# Design review: a minibinder against a Chlamydiota PsbP domain protein

The target is a PsbP C-terminal domain-containing protein from Chlamydiota.

Target sequence: MKKWILAFFIFSIMLSSYSYTWEKLYSIEGECEISFPNKPHHMKQVVPVQDLNAFMNYDVYMSFVDDENSICMMIVVDFPTEIDITKEKQSLEGFINGVINYKEDKKLLYANFSEFNQLNALDFLLESDNRFFKGKAIIADSRLYLIAMEYNSNLDLDKTFNKYIDSFNLKNHSN

Starting minibinder: EEKDFKKKEELKKKLKKELKEFIEKLKDDGDNFEFLEENAEFFLELMDKFFDKYSPELAERFFLILLAFFFFAAAKFKNN

In silico complex, binder last:
């Protein structure tokens, strides 16, 4: 019996070592799912919008990968009103221009409009101080999603980035 | 440990100053100044939470990413 218990314990350890995978997160507030390389920290902030007598909700999810010195993040912003569909691309441009203009030390390598499930999106890559900030911003009605990685620019993390982006799914997007 | 605490406090002070200076540059924009000023406070609260959980270097990187959504919120108001 003791030998069987030890064998079972060793087998359990080996399974953990061989089967470690990215963990799926279900975001209730974001009505979405995404996988992180490590269990993310989740931070929420509620911001008053005095002009509308309403509130904006920020949900920030972050996971750090020590070996790659990289951050995987998802930021979900819930506005009290829907974004006018005719102005969604202007909103996405406003996002990237705001980041570039905050400090004049950032270089925009690309910013391209794209689609995610027929939603307007922006694919982008920024560089600052030998760090890449690479991501996709998506607008879904009143909700904004930023799915991004921040990492050292001397690393080739394109496969990891694609895995991360491809893990993002909207739970309730059909109309 | 104590060295990390001093680094965190010094970096928080720097980032708070930089954010305030940037918002001041937008003062003549007019439309979004009060919104940006009030949202900066909430972003600084988020920054403090990150500095509590992460190294000084990571926390600074996170703050720069959070600023992306600060400006996105400002763009949203301009479009409405």
């Amino acid at each position: 019996m003791k030998k069987w218990i030890l064998a079972f314990f060793i087998f359990s350890i080996m399974l953990s070592s061989y089967s470690y995978t990215w963990e799926k997160l279900y975001s209730i507030e974001g009505e979405c799912e995404i996988s992180f390389p490590n269990k993310p920290h989740h931070m929420k902030q509620v911001v008053p919008v005095q002009d509308l007598n309403a509130f904006m909700n920020y949900d920030v999810y972050m996971s750090f990968v020590d070996d790659e010195n990289s951050i995987c993040m998802m930021i979900v912003v819930d506005f009290p009103t829907e974004i006018d569909i005719t102005k969604e691309k202007q909103s996405l441009e406003g996002f990237i221009n705001g980041v570039i203009n905050y400090k004049e030390d950032k270089k925009l390598l690309y910013a391209n409009f794209s689609e995610f499930n027929q939603l307007n999106a922006l694919d982008f890559l920024l560089e600052s101080d030998n760090r890449f900030f690479k991501g996709k911003a998506i607008i879904a009605d009143s909700r904004l999603y930023l799915i991004a990685m921040e990492y050292n620019s001397n690393l080739d993390l394109d496969k990891t980035f694609n895995k991360y982006i491809d893990s993002f799914n909207l739970k309730n997007h059909s109309n | 440990e104590e060295k990390d605490f001093k680094k965190k406090e010094e970096l928080k002070k720097k980032l708070k100053k930089e954010l305030k200076e940037f918002i001041e540059k937008l003062k003549d924009d007019g439309d979004n100044f009060e919104f940006l000023e009030e949202n900066a406070e909430f972003f600084l609260e988020l920054m403090d939470k990150f500095f509590d959980k992460y190294s000084p270097e990571l926390a600074e990187r996170f703050f720069l990413i959070l600023l992306a959504f600060f400006f996105f919120a400002a763009a949203k108001f301009k479009n409405n």

All structures and binding effects here are computed rather than measured, and they may be mistaken.

## Trial 1: L67W

Adding L67W to the starting design should make no real difference to binding. L67, in the binder's third helix, rests against Y102 on a target helix, and tryptophan does the same without finding another partner. Binder L64 also comes to touch Y102, while binder F35 and R61 lose some packing. The larger ring appears to offer no net advantage over leucine, so L67 stays.

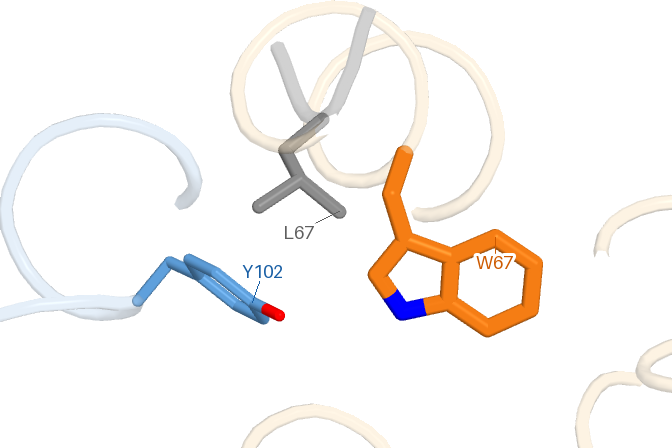
L67W beside target Y102, with the old side chain in gray, the new one in orange and target residues in blue. The close-ups each come from a single predicted structure, whose polar contacts are dashed; some don't hold up in repeat predictions, and the text doesn't count them.

## Trial 2: F62Y

The predicted outcome of F62Y is a loss of binding. Binder F62, in the third helix, lies against M62 and I71 on the target's strands. The tyrosine variant cannot be placed reliably on the target, so its contacts are unknown. A hydroxyl may be awkward to accommodate on this nonpolar patch, at least in the starting design. F62 is retained.

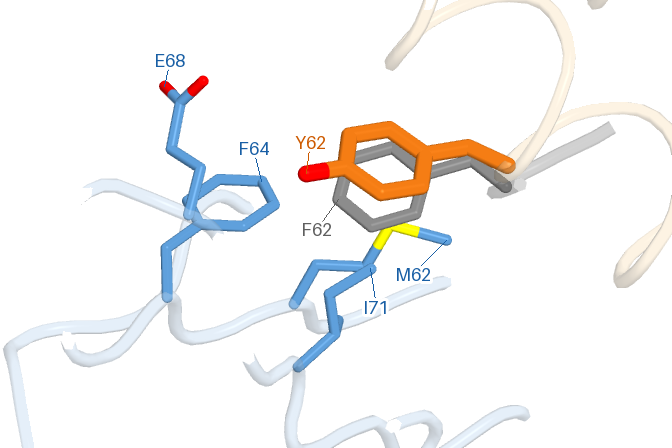
F62Y with target M62, F64, E68 and I71.

## Trial 3: N39A + R61N

In the model, N39A + R61N makes the binder far less sticky toward the target. N39, in the binder's second helix, only grazes target V47 and M56. R61, in the third, forms a salt bridge with target E150, hydrogen bonds to the backbone of N69, and lies against I71 and the like-charged R131.

The double mutant has no dependable binding geometry. Losing the arginine's charge and reach is the likelier cause, but this trial cannot separate the two mutations. Neither is kept.

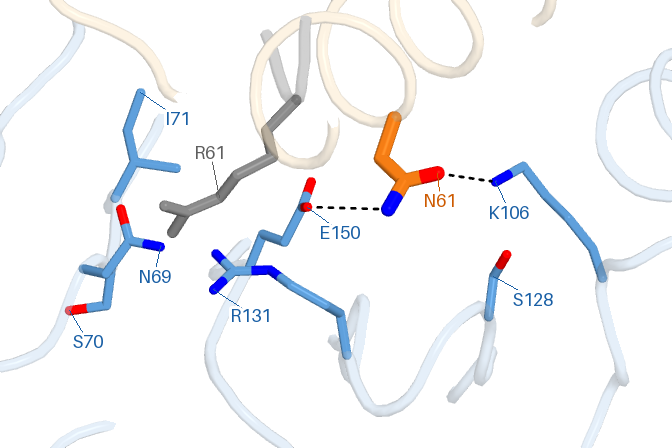
R61N with target residues including N69, I71, R131 and E150.

## Trial 4: R61Q

R61Q, when placed in the current lead, shifts predicted binding sharply downward. Again the model finds no trustworthy arrangement of the complex, and this time position 61 alone is responsible. Glutamine can donate hydrogen bonds, but it is shorter than arginine and cannot form the salt bridge with target E150. Both amide substitutions suggest that a long, positive side chain matters here, despite the nearby target R131. R61 stays.

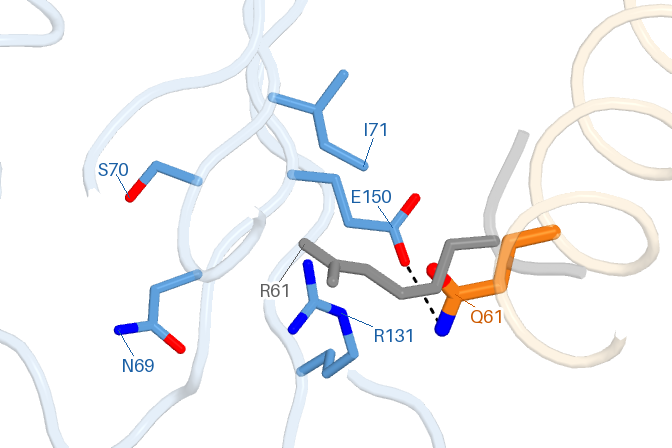
R61Q with target N69, S70, I71, R131 and E150.

## Trial 5: K49I + K76Y

Adding K49I + K76Y should leave binding about the same. In the binder's second helix, position 49 exchanges a hydrogen bond to target Q45 for nonpolar contact with M43. Near the end of the third helix, Y76 keeps the lysine's packing against target loop residues F79 and I83, while its hydrogen bonding moves from the E82 backbone to T81. Binder N80 gains a hydrogen bond to the backbone of target D84.

These may be even exchanges, or one mutation may offset the other. The pair is not carried forward.

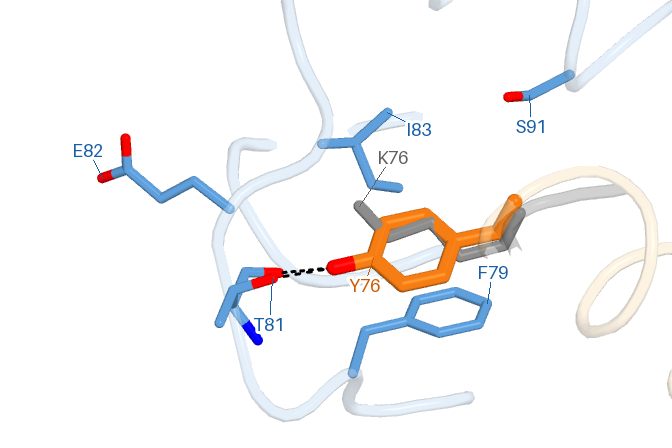
K76Y with target F79, T81, E82, I83 and S91.

## Trial 6: F35L

The expected outcome of F35L is no real change in binding. F35, in the binder's second helix, touches target M56, whereas the smaller leucine makes no consistent contact. Binder R61 also loses packing against target R131 and E150. The M56 contact seems to contribute little in this design, but removing it gains nothing, and F35 remains.

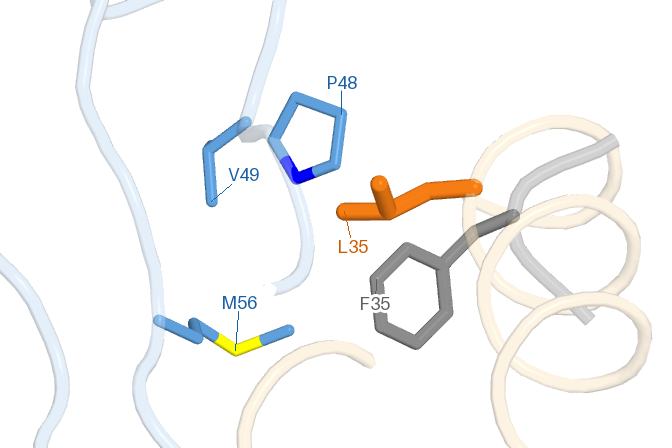
F35L with target P48, V49 and M56.

## Trial 7: L58H

L58H leaves the modelled binder no more or less sticky toward the target. L58, early in the binder's third helix, touches target F64 and I71. Histidine keeps the F64 contact and gives up I71. Its ring may be an adequate partner for the phenylalanine despite being more polar. The current lead keeps L58.

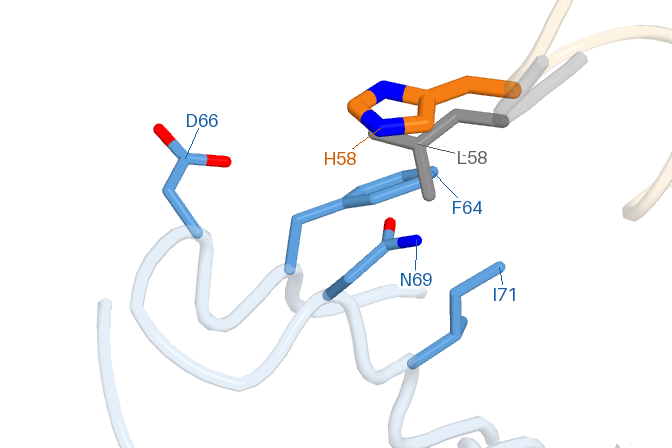
L58H with target F64, D66, N69 and I71.

## Trial 8: N79E

N79E, when placed in the current lead, leaves predicted binding where it was. N79 closes the binder's third helix, where it lies against target K87, hydrogen bonds to it through the backbone, and also bonds to S91. Glutamate preserves the S91 bond but leans toward Q90, forming no salt bridge with K87. Binder F71 loses contact with target Y102. This polar edge appears to accept either residue, and N79 stays.

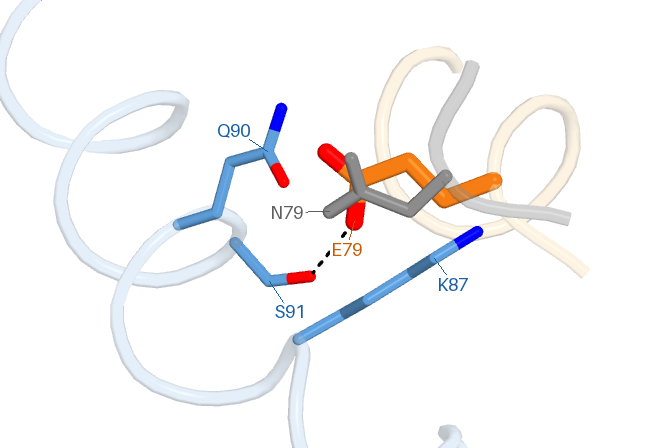
N79E with target K87, Q90 and S91.

## Trial 9: L15Y

Adding L15Y to the binder should make binding tighter. Position 15 sits in the binder's first helix, and both leucine and tyrosine make only glancing contact with target Y102. The contacts do not explain the gain, although an indirect effect on how the binder's helices sit together is possible. The L15Y design becomes the current lead.

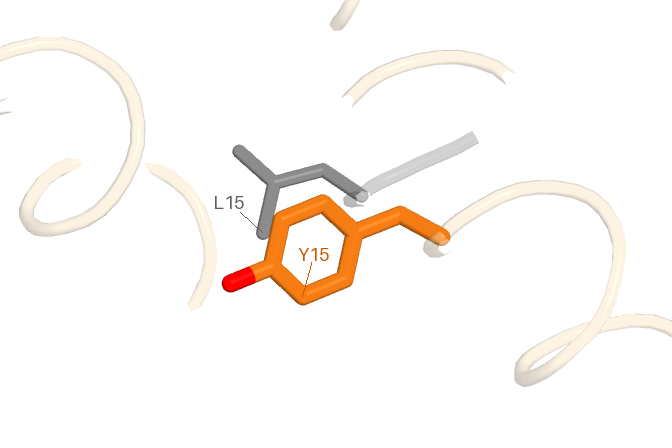
L15Y, with no target residue close enough to be drawn.

## Trial 10: E45R + K76V

The predicted outcome of E45R + K76V is a large gain in binding. Position 45, in the binder's second helix, reverses its charge but only brushes target Q45 before and after. In the current lead, binder K76 lies against target F79 and I83 and hydrogen bonds to T81. Valine gives up that bonding, keeps the packing and adds contact with L144 on a target strand.

Elsewhere, binder E18 gains packing and a hydrogen bond with target Y102, and binder F43 meets target Y58. Binder L19, K49 and Y54 each lose an interaction.

A compact nonpolar residue plausibly suits the hydrophobic cluster of F79, I83 and L144 better than lysine does. Neither mutation is tested alone, however, so the credit belongs to the pair. Both join L15Y in the current lead.

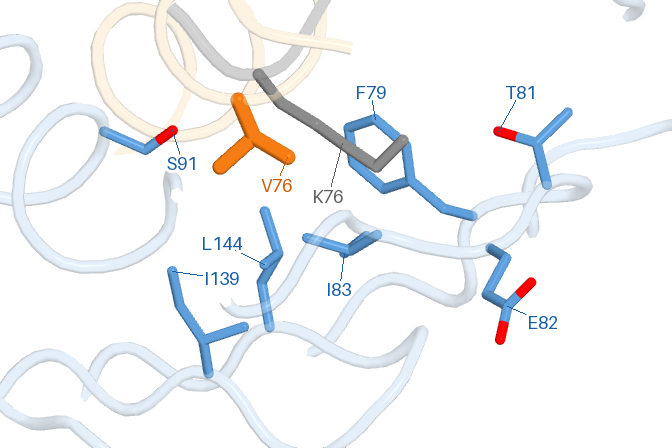
K76V with target residues including F79, T81, I83 and L144.

## Trial 11: F72W

F72W makes the binder much less sticky toward the target in the model. F72, in the binder's third helix, occupies a hydrophobic pocket formed by target L92 and F95 on a helix and A137, I139 and L144 on strands. Tryptophan retains these neighbors and also reaches Y145 and L146.

Contacts shift further along the helix too: binder R61 loses a hydrogen bond to target N69 and gains one to the E68 backbone, and binder F62 loses target M73. The larger ring probably overfills the pocket and disturbs the helix, so touching more of the target is no benefit here. F72 stays.

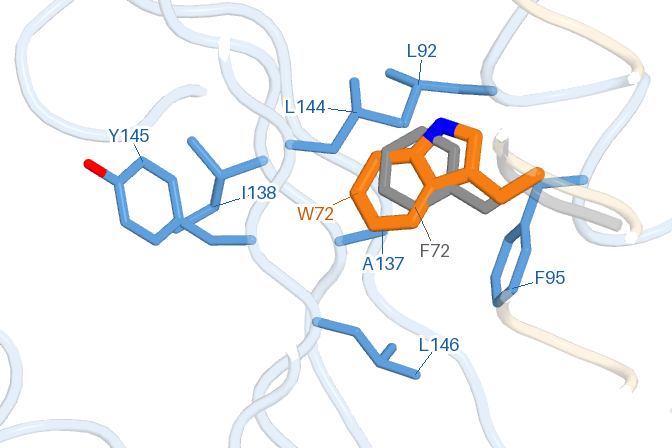
F72W with target residues including L92, F95, A137, L144, Y145 and L146.

## Trial 12: A68G

A68G, when placed in the current lead, shifts predicted binding strongly for the worse. The methyl group of binder A68, in the middle of the third helix, sits against target F133. Glycine loses that contact and only skims F95 and V99. Binder E18 and F43 lose their recently gained contacts with target Y102 and Y58, and new ones from binder L66 and F77 do not appear to compensate.

Glycine likely leaves a small cavity, and its flexibility may also destabilize the helix. A68 is retained.

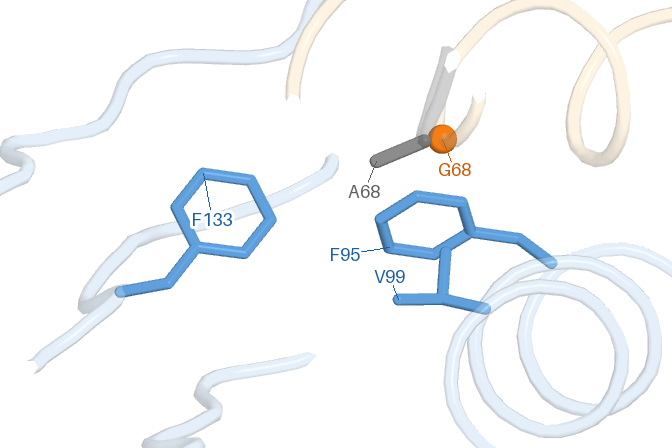
A68G with target F95, V99 and F133.

## Trial 13: L58I

Adding L58I should make binding far weaker. Isoleucine keeps contact with target F64 but loses I71, and binder F42 separates from target Q45. Histidine at position 58 also lost I71 without a penalty, albeit in the starting design, so that contact is a poor explanation. Isoleucine branches close to the backbone, unlike leucine or histidine, and may fit badly at this point in the helix. L58 stays.

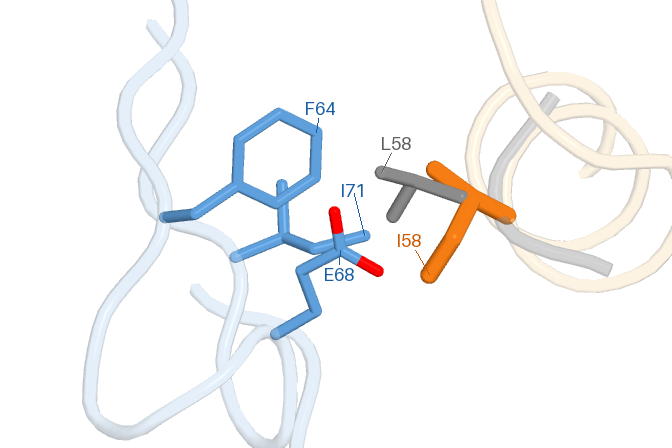
L58I with target F64, E68 and I71.

## Trial 14: F62Y

The expected outcome of F62Y in the current lead is no real change in binding. Tyrosine lies against target M62, I71 and M73, just as phenylalanine does. Binder K49 gains contact with target M43, while binder E18 loses packing against Y102.

The same mutation was unfavorable in the starting design, so the cost of the hydroxyl seems to depend on the rest of the binder. It helps in neither setting, and F62 remains.

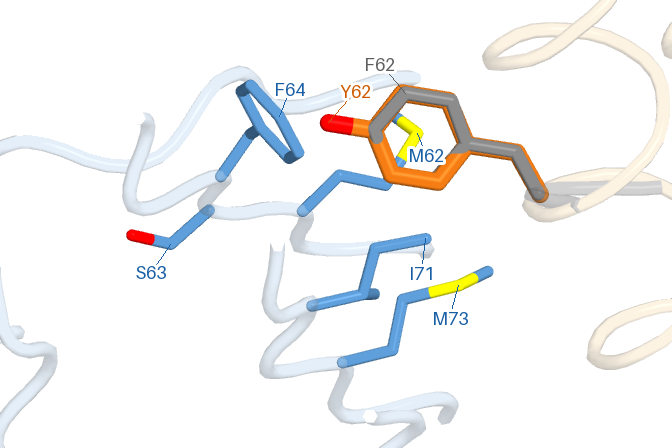
F62Y with target M62, S63, F64, I71 and M73.

## Trial 15: F42A

In the model, F42A makes the binder stickier toward the target. F42, in the binder's second helix, touches Q45, V47 and Y58 on the target's strands. Alanine keeps Q45 and V47 and lets go of Y58. Along the same helix, L46 gains contact with target Q45, and K49 meets M43 and hydrogen bonds to the K44 backbone. Binder E18 loses packing against target Y102.

Removing the bulky ring may let this helix settle more closely along the target strand. F42A is carried forward.

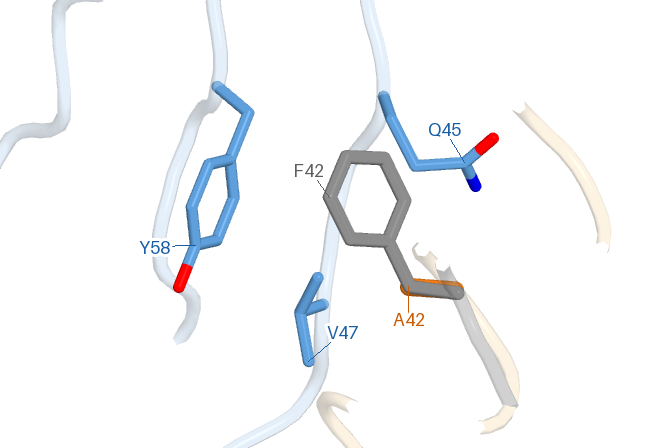
F42A with target Q45, V47 and Y58.

## The final design: L15Y + F42A + E45R + K76V

The best design overall carries these four mutations. It is predicted to bind far better than the starting design, and its interface is modelled with confidence.

Final sequence: EEKDFKKKEELKKKYKKELKEFIEKLKDDGDNFEFLEENAEAFLRLMDKFFDKYSPELAERFFLILLAFFFFAAAVFKNN

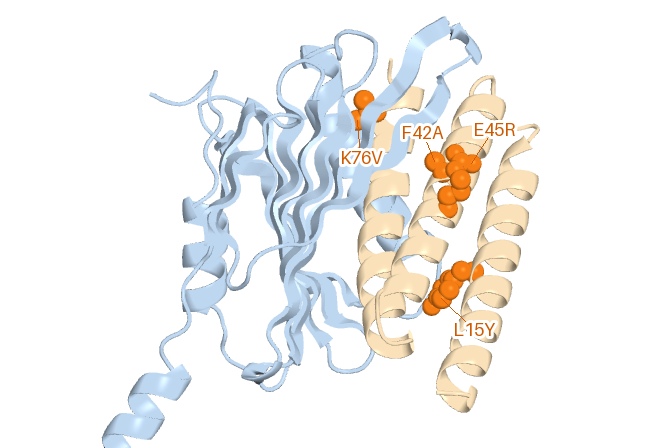
The final complex, with the target in pale blue, the binder in pale orange and the side chains that differ from the start as orange spheres.

## What this target wants from a binder

The predictions favor a closely fitted, largely nonpolar face on the binder's third helix. Phenylalanine at 72 suits the pocket around target L92, F95 and L144, and alanine at 68 suits the space beside F133. Position 62 favors phenylalanine against target M62, I71 and M73, and position 58 accepts leucine or histidine beside F64. Binder I65, F69 and F71 complete this face, though they are untested. The clearest polar requirement is arginine at 61, which reaches target E150 and N69.

Around that core, the predictions favor alanine at binder position 42 against target Q45 and V47. They also favor valine at 76, facing target F79, I83 and L144, together with arginine at 45. Tyrosine at 15 helps for reasons the contacts do not reveal. Binder positions 35, 67 and 79 tolerate the substitutions tried without gaining from them.

The changes to avoid, on these predictions, are a neutral amide at 61, tryptophan at 72, glycine at 68 and isoleucine at 58, with tyrosine at 62 neutral at best. Extra bulk at the interface brings no predicted gain in these trials, so matching each side chain to the available space looks more useful than enlarging it.